The target was a DUF3572 domain-containing protein from Paracoccus, possibly a single domain of the full protein. Its binding site was mostly helical, combining a leucine-rich nonpolar surface with charged residues and short stretches of loop. The binder was an antibody Fv.

Target sequence: MTNPTETARDIADRLMLHVLGDPELLSSLMGRSGITPDQLRALVNGPDIHGFILDFVAESDDRVMQCADATGISAAEIGHAARLLNRRD

Starting design: VH: QVQLVQSGAEVKKPGSSVKVSCKASGYDISLYFTNWVRQAPGQGLEYLGIILPLIDWINYNEKFKGRVTITADKSTSTAYMELSSLRSEDTAVYYCARLNNYKTSSPDRSDVWGQGTMVTVSS VL: DVVMTQSPLSLPVTLGQPASISCRSSQSVQLGVSANRLYWFQQRPGQSPRRLIYQASNRASGVPDRFSGSGSGTDFTLKISRVEAEDVGVYYCMQGIKLPITFGQGTKLEIK

Predicted complex (target, then binder):
């Protein structure tokens, strides 16, 4: 049994792997965020990766649906994970 | 055509190292995960690790206790797996593979496997 | 590590008859309420593996519709509705929920 925050982190991890493994999404991520490969490596290894990925995925309905189709994680679950983990002050 | 071509068979003594190459053609290896898997004779598949060369992101199966090193050369579109301190139980066919998590409705996202590299460890 | 257990390990089948292979995981491979990170591979004699089924039930491109996958959570099944000679080989399930990726022991399908 996994608590909701841990499930949301697992969802974000899977979305990260999907985005990194899809050259079109990876190009969009880097282009729209204005980051270099070195900066992305630092983000992937740091504490902010889950929020960063969820913000990117949740940025458009089309991206949410593409990621849902590709990963098998429902759009509702992606949306909930984004709300849960992107509460920062 | 998208394919992965591996280096040839090797015969090694216990305690030595082997480095298997995996050259991608038809796509840029730097943009995709490359997985490494091995199969001992008559046995099942065993996972070694994964690399995304663009950002040098690597994850190893800890079972190999730091004996495995996975690298890539983006300029030659080639991934490498090096296994050190070889033992007789490391005798296996070693595979590299591109295993997409994406739906396979797009042909460019289908799984691609190397032909395998036989590594024999014997005295 | 997530342990994947297949049964049977040896499966002799008469041509044209159905075949069924079971895969059980030591932990759920279901992410959230819907995503099953379970895959089936086929390895024909002398060849590299190839993916048949992704996410428990979806056929990979070019895989005949006589192959189907089902199940959720920890129990999964690969079915071949009518076995053909080209189906001879070893079948593996694989989980993709946690690293390291792990495989079942394999099921060797043979023609009687």

Every structure and binding outcome described here came from computation, not experiment. Residues are numbered sequentially along each chain. Each candidate was built on and compared with the running best, initially the starting design, and its replacements were carried forward only where stated.

## Candidate 1

Heavy-chain L54W/W57A was combined with light-chain S34R. Leu54 had rested against target Leu26 and Pro37, and Trp57 against target Leu17 and Val44, while Ser34 had hydrogen-bonded to target Glu77 and the Gly72 backbone. The predicted effect on affinity was strongly detrimental. No reliable bound arrangement emerged, and the loss could not be assigned to any one replacement.

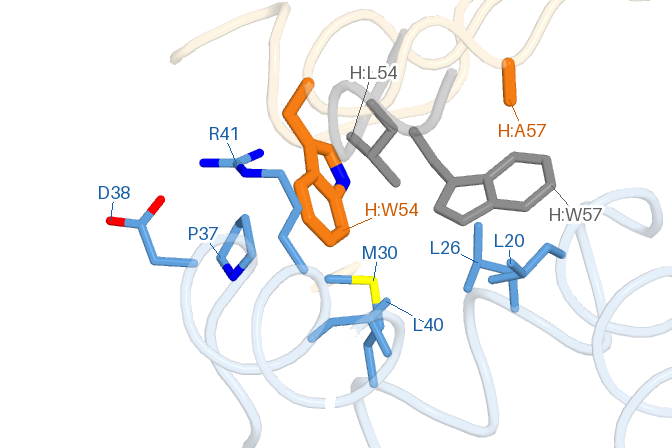
Heavy-chain L54W/W57A near target Leu26, Pro37 and Leu40, with old side chains in gray, new ones in orange and target residues in blue. Dashes in these pictures mark polar contacts in a single prediction; the discussion ignores those that don't recur across predictions.

## Candidate 2

Light-chain R37K changed an arginine that hydrogen-bonded to the target Thr71 backbone and lay near the like-charged target Arg14. In predicted binding, it roughly matched the running best. Lysine only grazed target Ala70 and Thr71. Heavy-chain Tyr102 lost its packing, and heavy-chain Arg109 its salt bridge to target Asp22. Those losses left the even result unexplained, although the positive charge was conserved.

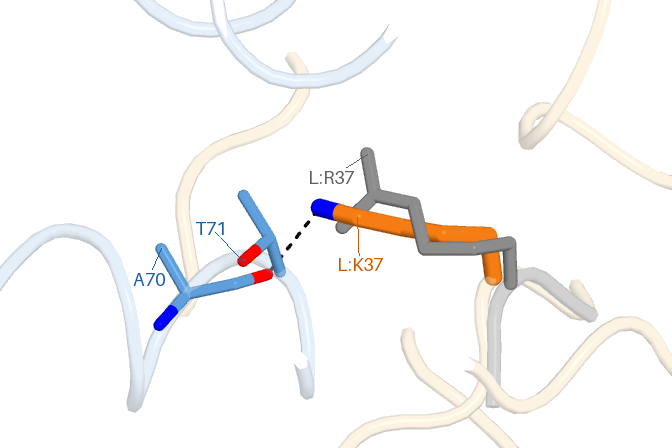
Light-chain R37K beside target Ala70 and Thr71, with the old binder laid onto the new pose.

## Candidate 3

Heavy-chain F33M came with light-chain S34H/Q55L. Phe33 had covered target Leu17, Leu20 and Gly21, Ser34 had bonded to target Gly72 and Glu77, and Gln55 to the target backbone at Ala70 and Thr71. The prediction marked the set as affinity-reducing. Methionine kept Leu20 and Gly21 but lost Leu17, and both new light-chain residues made only faint contact. The missing hydrogen bonds plausibly contributed, though no replacement was isolated.

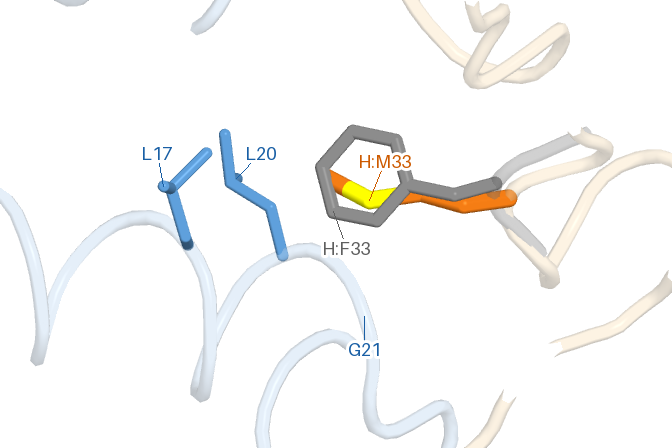
Heavy-chain F33M with target Leu17, Leu20 and Gly21.

## Candidate 4

Heavy-chain I55E replaced an isoleucine that nestled against target Pro37, Leu40 and Arg41 and bonded to Arg41 through its backbone. Owing to this replacement, the modelled complex weakened sharply. The binder could not be placed with confidence. Despite the nearby arginine, burying a carboxylate against proline and leucine was probably too costly.

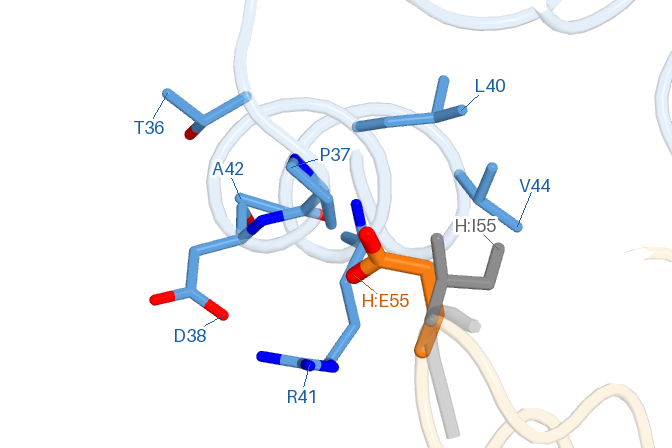
Heavy-chain I55E, laid onto the earlier design's pose, near target Pro37, Leu40 and Arg41.

## Candidate 5

Heavy-chain L52D put aspartate where leucine had contacted target Leu20. The expected effect on affinity was severely detrimental. No dependable pose was obtained. A short, charged side chain would likely have given up water without restoring the nonpolar contact.

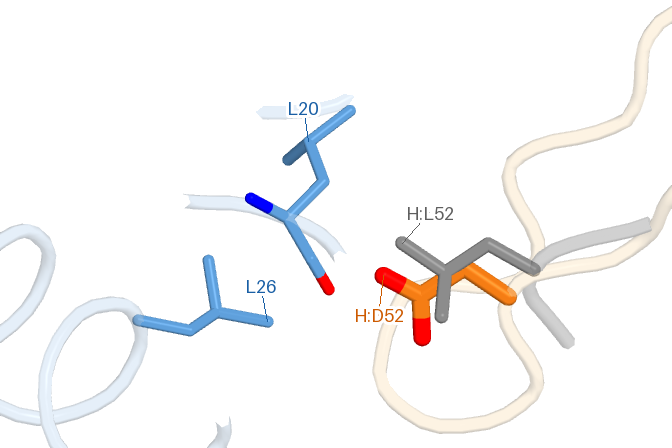
Heavy-chain L52D near target Leu20 and Leu26.

## Candidate 6

Light-chain V33Y enlarged a valine that met target Glu77 through packing and a backbone hydrogen bond. Its computed standing was about level with the running best. Tyrosine merely brushed target Ser74. Elsewhere, target Arg41 lost its bond to the heavy-chain Ile55 backbone and gained a salt bridge with heavy-chain Asp56, so gains and losses may have balanced.

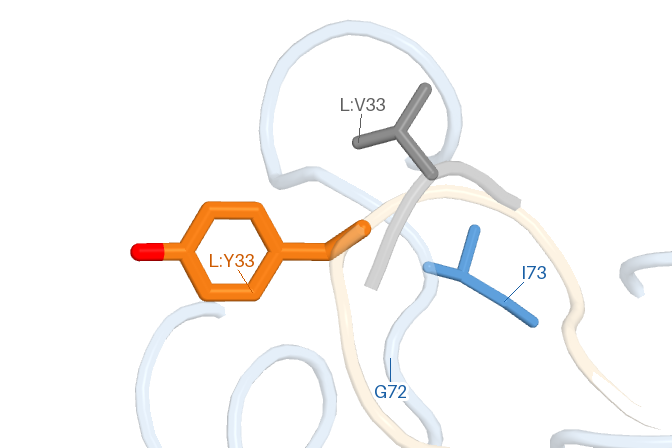
Light-chain V33Y near target Gly72 and Ile73, with the old binder laid onto the new pose.

## Candidate 7

Heavy-chain L31F exchanged a leucine lying against target Pro23. The change was predicted to be affinity-neutral. Phenylalanine touched the same proline, suggesting that either nonpolar side chain served there.

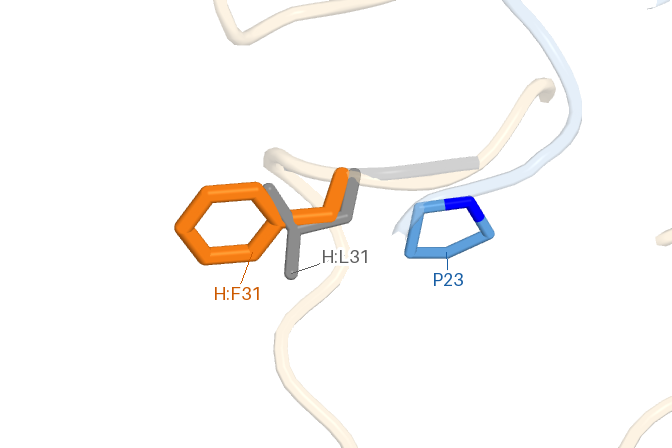
Heavy-chain L31F beside target Pro23.

## Candidate 8

Heavy-chain Y32V/L52V accompanied light-chain S34H. Tyr32 had contacted target Pro23, Leu52 had contacted target Leu20, and Ser34 had bonded to target Gly72 and Glu77. With these replacements, the complex was predicted to weaken. Val32 left Pro23 and only skimmed target Gly21, while Val52 retained Leu20. His34 leaned on Gly72 without serine's hydrogen bonds. Lost packing and lost bonds could both have mattered, but their shares were not separable.

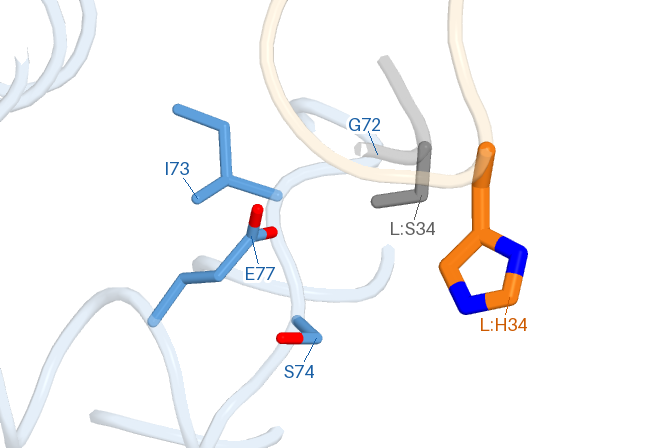
Light-chain S34H with target Gly72, Ile73, Ser74 and Glu77.

## Candidate 9

Light-chain R37W replaced the arginine that sat near target Arg14 and bonded to the target Thr71 backbone. The predicted effect on affinity was strongly beneficial, and this became the running best. Tryptophan lay against target Arg14, Thr71 and Ile73, and heavy-chain Trp57 gained a hydrogen bond to target Asn45. A neutral ring probably relieved charge repulsion while offering a broad face for packing. Lysine, still positive and without a ring, had brought no such gain.

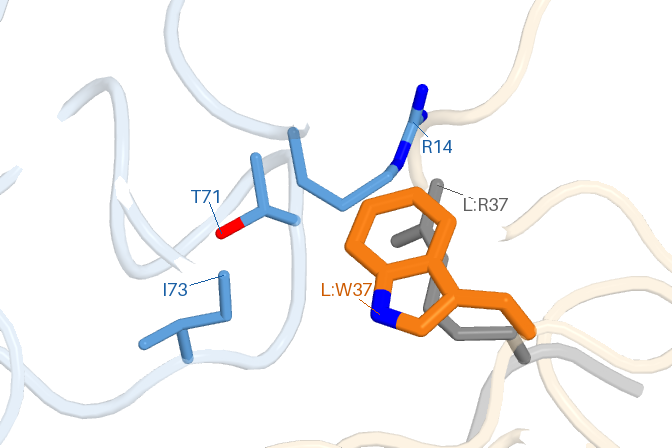
Light-chain R37W with target Arg14, Thr71 and Ile73.

## Candidate 10

Heavy-chain L52R changed a leucine that now touched both target Leu20 and Leu26. In predicted binding, it underperformed the running best by a wide margin. No trustworthy pose resulted. Since both charges had fared badly here, the target's leucines appeared to need a nonpolar partner.

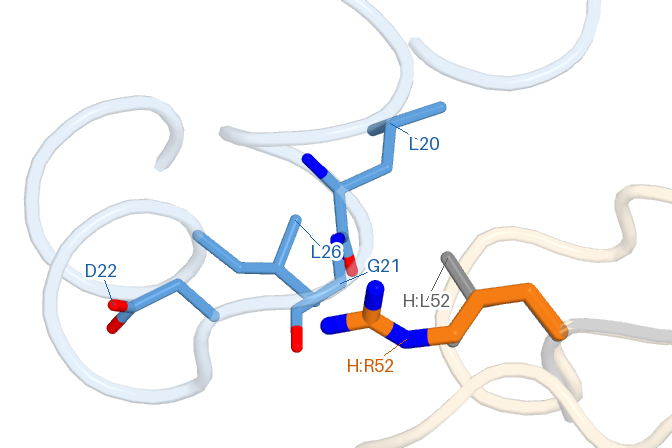
Heavy-chain L52R, laid onto the earlier design's pose, near target Leu20, Asp22 and Leu26.

## Candidate 11

Heavy-chain L54Q put an amide where leucine had rested on target Leu26. The computation rated it affinity-enhancing, and it joined light-chain R37W in the running best. Glutamine made only glancing contact with target Leu26, Met30 and Pro37. Heavy-chain Tyr102 picked up target Leu17, while heavy-chain Ile55 stopped packing against target Arg41 and light-chain Gln55 lost its bond to target Ala70. These contacts did not clearly explain the gain.

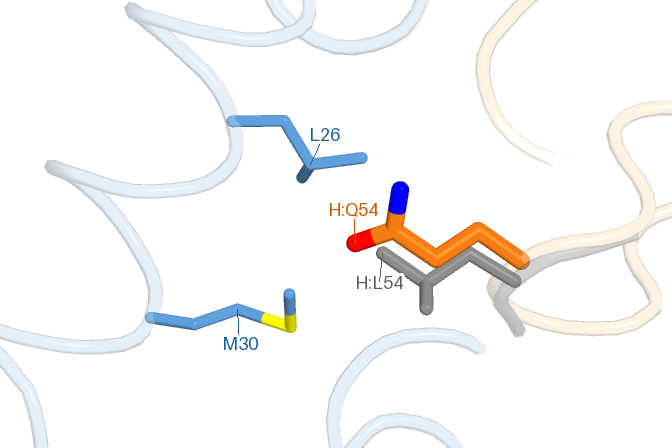
Heavy-chain L54Q near target Leu26 and Met30.

## Candidate 12

Heavy-chain F33D replaced the ring spanning target Leu17, Leu20 and Gly21. As a result, the modelled complex became much weaker. Aspartate held no lasting contact with the target, and the backbone bond between heavy-chain Lys103 and target Ala70 disappeared. The nonpolar patch presumably had little to offer a small, charged residue.

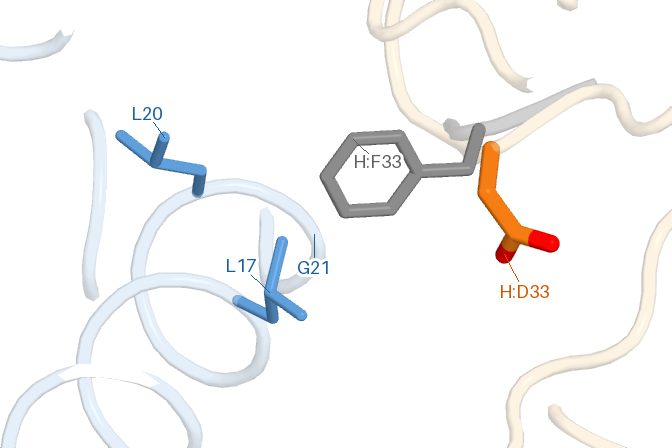
Heavy-chain F33D with target Leu17, Leu20 and Gly21.

## Candidate 13

Light-chain G96K added a side chain to a glycine whose backbone bonded to target Arg14. Little effect on affinity was predicted. The bond persisted, probably because it did not depend on the side chain. Light-chain Ala35 and Trp37 gained contact with target Ile73, and heavy-chain Tyr102 traded target Leu17 for a hydrogen bond to target Asp22.

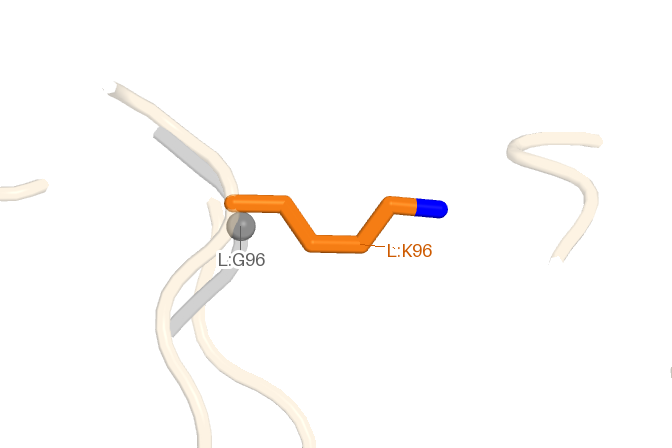
Light-chain G96K, with no target residue close enough to be drawn.

## Candidate 14

Heavy-chain I55W enlarged the isoleucine that lay against target Pro37 and Leu40 and bonded through its backbone to target Arg41. Its predicted binding fell far short of the running best. Tryptophan reached target Leu26, Met30, Pro37, Leu40 and Arg41 but lost the backbone bond. Heavy-chain Gln54 and Asp56 engaged Arg41 instead, and heavy-chain Trp57 gained target Met16. However, heavy-chain Tyr32, Phe33 and Trp57 lost target Pro23, Leu20 and Asn45, respectively. The bulky ring may have won its contacts by unseating the neighbouring loops.

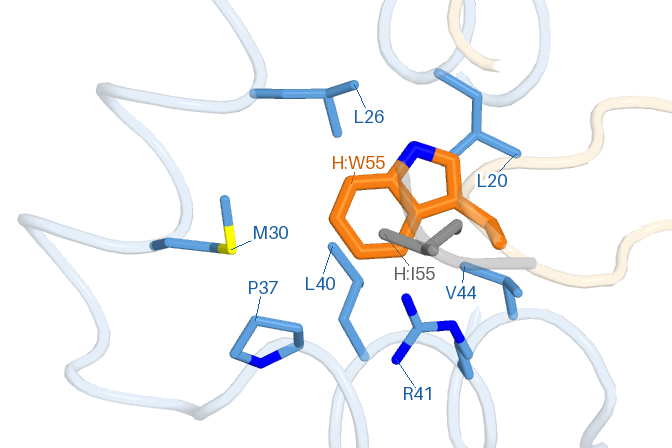
Heavy-chain I55W among target Leu26, Met30, Pro37, Leu40 and Arg41.

## Candidate 15

Heavy-chain F33L was combined with light-chain W37F/I101F. Phe33 had covered target Leu17, Leu20 and Gly21, Trp37 had met target Arg14 and Thr71, and Ile101 had made no consistent contact. The set was predicted to enhance affinity and became the running best.

Leu33 kept Leu20 and Gly21, Phe101 took up Leu17, and Phe37 contacted target Arg14, Thr71 and Ile73. Heavy-chain Trp57 shifted from Leu17 to Leu20, and heavy-chain Tyr102 also left Leu17. Light-chain Ala35 gained Ile73, and light-chain Gln55 replaced heavy-chain Lys103 in bonding to the target Ala70 backbone. The two chains may have shared the leucine patch more comfortably, but no replacement could be credited alone.

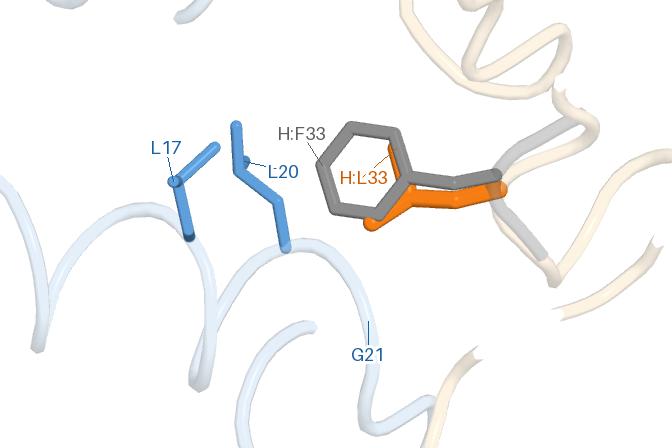
Heavy-chain F33L with target Leu17, Leu20 and Gly21.

## Candidate 16

Light-chain Y39L replaced a tyrosine in marginal contact with target Arg14. With this change, the modelled complex stayed about as strong as before. Leucine had no persistent target contact, suggesting that the position contributed little. Heavy-chain Ile55 gained target Met30 and heavy-chain Lys103 formed a salt bridge with target Asp69, while light-chain Gln55 lost its packing against target Thr71.

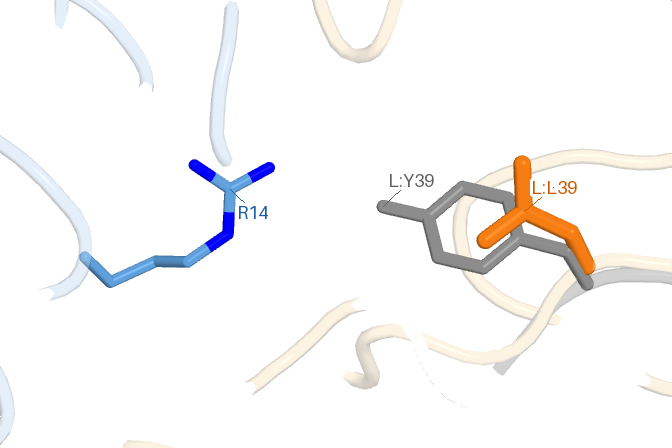
Light-chain Y39L near target Arg14.

## Candidate 17

Heavy-chain L31W enlarged the leucine on target Pro23. In predicted binding, it approximately matched the running best. Tryptophan extended across target Pro23, Leu26, Ser27 and Met30. Heavy-chain Leu52 and Gln54 also gained Leu26, and heavy-chain Ile55 gained Met30. Why the extra contact brought no benefit was unclear, but the position seemed tolerant of size, as it had with phenylalanine.

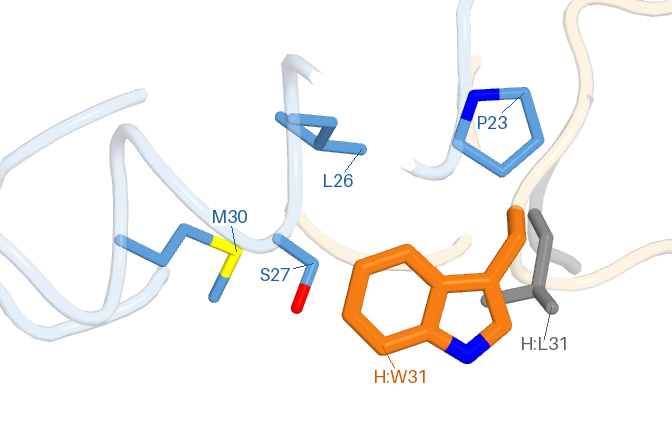
Heavy-chain L31W with target Pro23, Leu26, Ser27 and Met30.

## The overall best

Candidate 15 was the overall best, with a confidently modelled interface and far better predicted binding than the start. It carried heavy-chain F33L/L54Q and light-chain R37F/I101F.

Final design: VH: QVQLVQSGAEVKKPGSSVKVSCKASGYDISLYLTNWVRQAPGQGLEYLGIILPQIDWINYNEKFKGRVTITADKSTSTAYMELSSLRSEDTAVYYCARLNNYKTSSPDRSDVWGQGTMVTVSS VL: DVVMTQSPLSLPVTLGQPASISCRSSQSVQLGVSANFLYWFQQRPGQSPRRLIYQASNRASGVPDRFSGSGSGTDFTLKISRVEAEDVGVYYCMQGIKLPFTFGQGTKLEIK

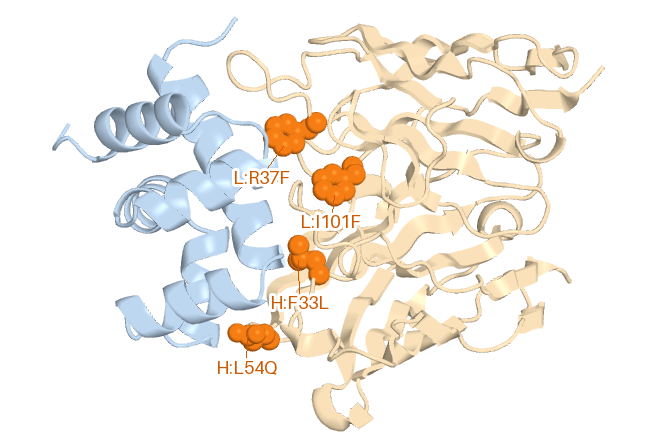
The whole final complex, with the target in pale blue, the binder in pale orange and side chains that differ from the start as orange spheres.

## What this target wants from a binder

The predictions most clearly favored a neutral aromatic residue at light-chain 37, facing target Arg14, Thr71 and Ile73. They also favored nonpolar cover for target Leu17 and Leu20. In the final design, light-chain Leu99 and Phe101 served Leu17, while heavy-chain Leu33, Leu52 and Trp57 served Leu20, with Trp57 also reaching target Arg41, Val44 and Asn45. At heavy-chain 55, a medium-sized nonpolar isoleucine suited target Pro37 and Leu40. Glutamine was preferred to leucine at heavy-chain 54, for no evident reason.

The favored design also kept backbone hydrogen bonds from heavy-chain Ile55 to target Arg41, light-chain Gly96 to target Arg14 and light-chain Val33 to target Glu77. Light-chain Ser34 and Gln55 seemed worth retaining, though they were changed only in combinations. Heavy-chain 31 and light-chain 33, 39 and 96 accepted the replacements tried without predicted gain.

The predictions disfavored aspartate at heavy-chain 33, either charge at heavy-chain 52, glutamate or tryptophan at heavy-chain 55, and keeping a positive charge at light-chain 37. They favored matching each patch in chemistry and size over simply touching more of the target.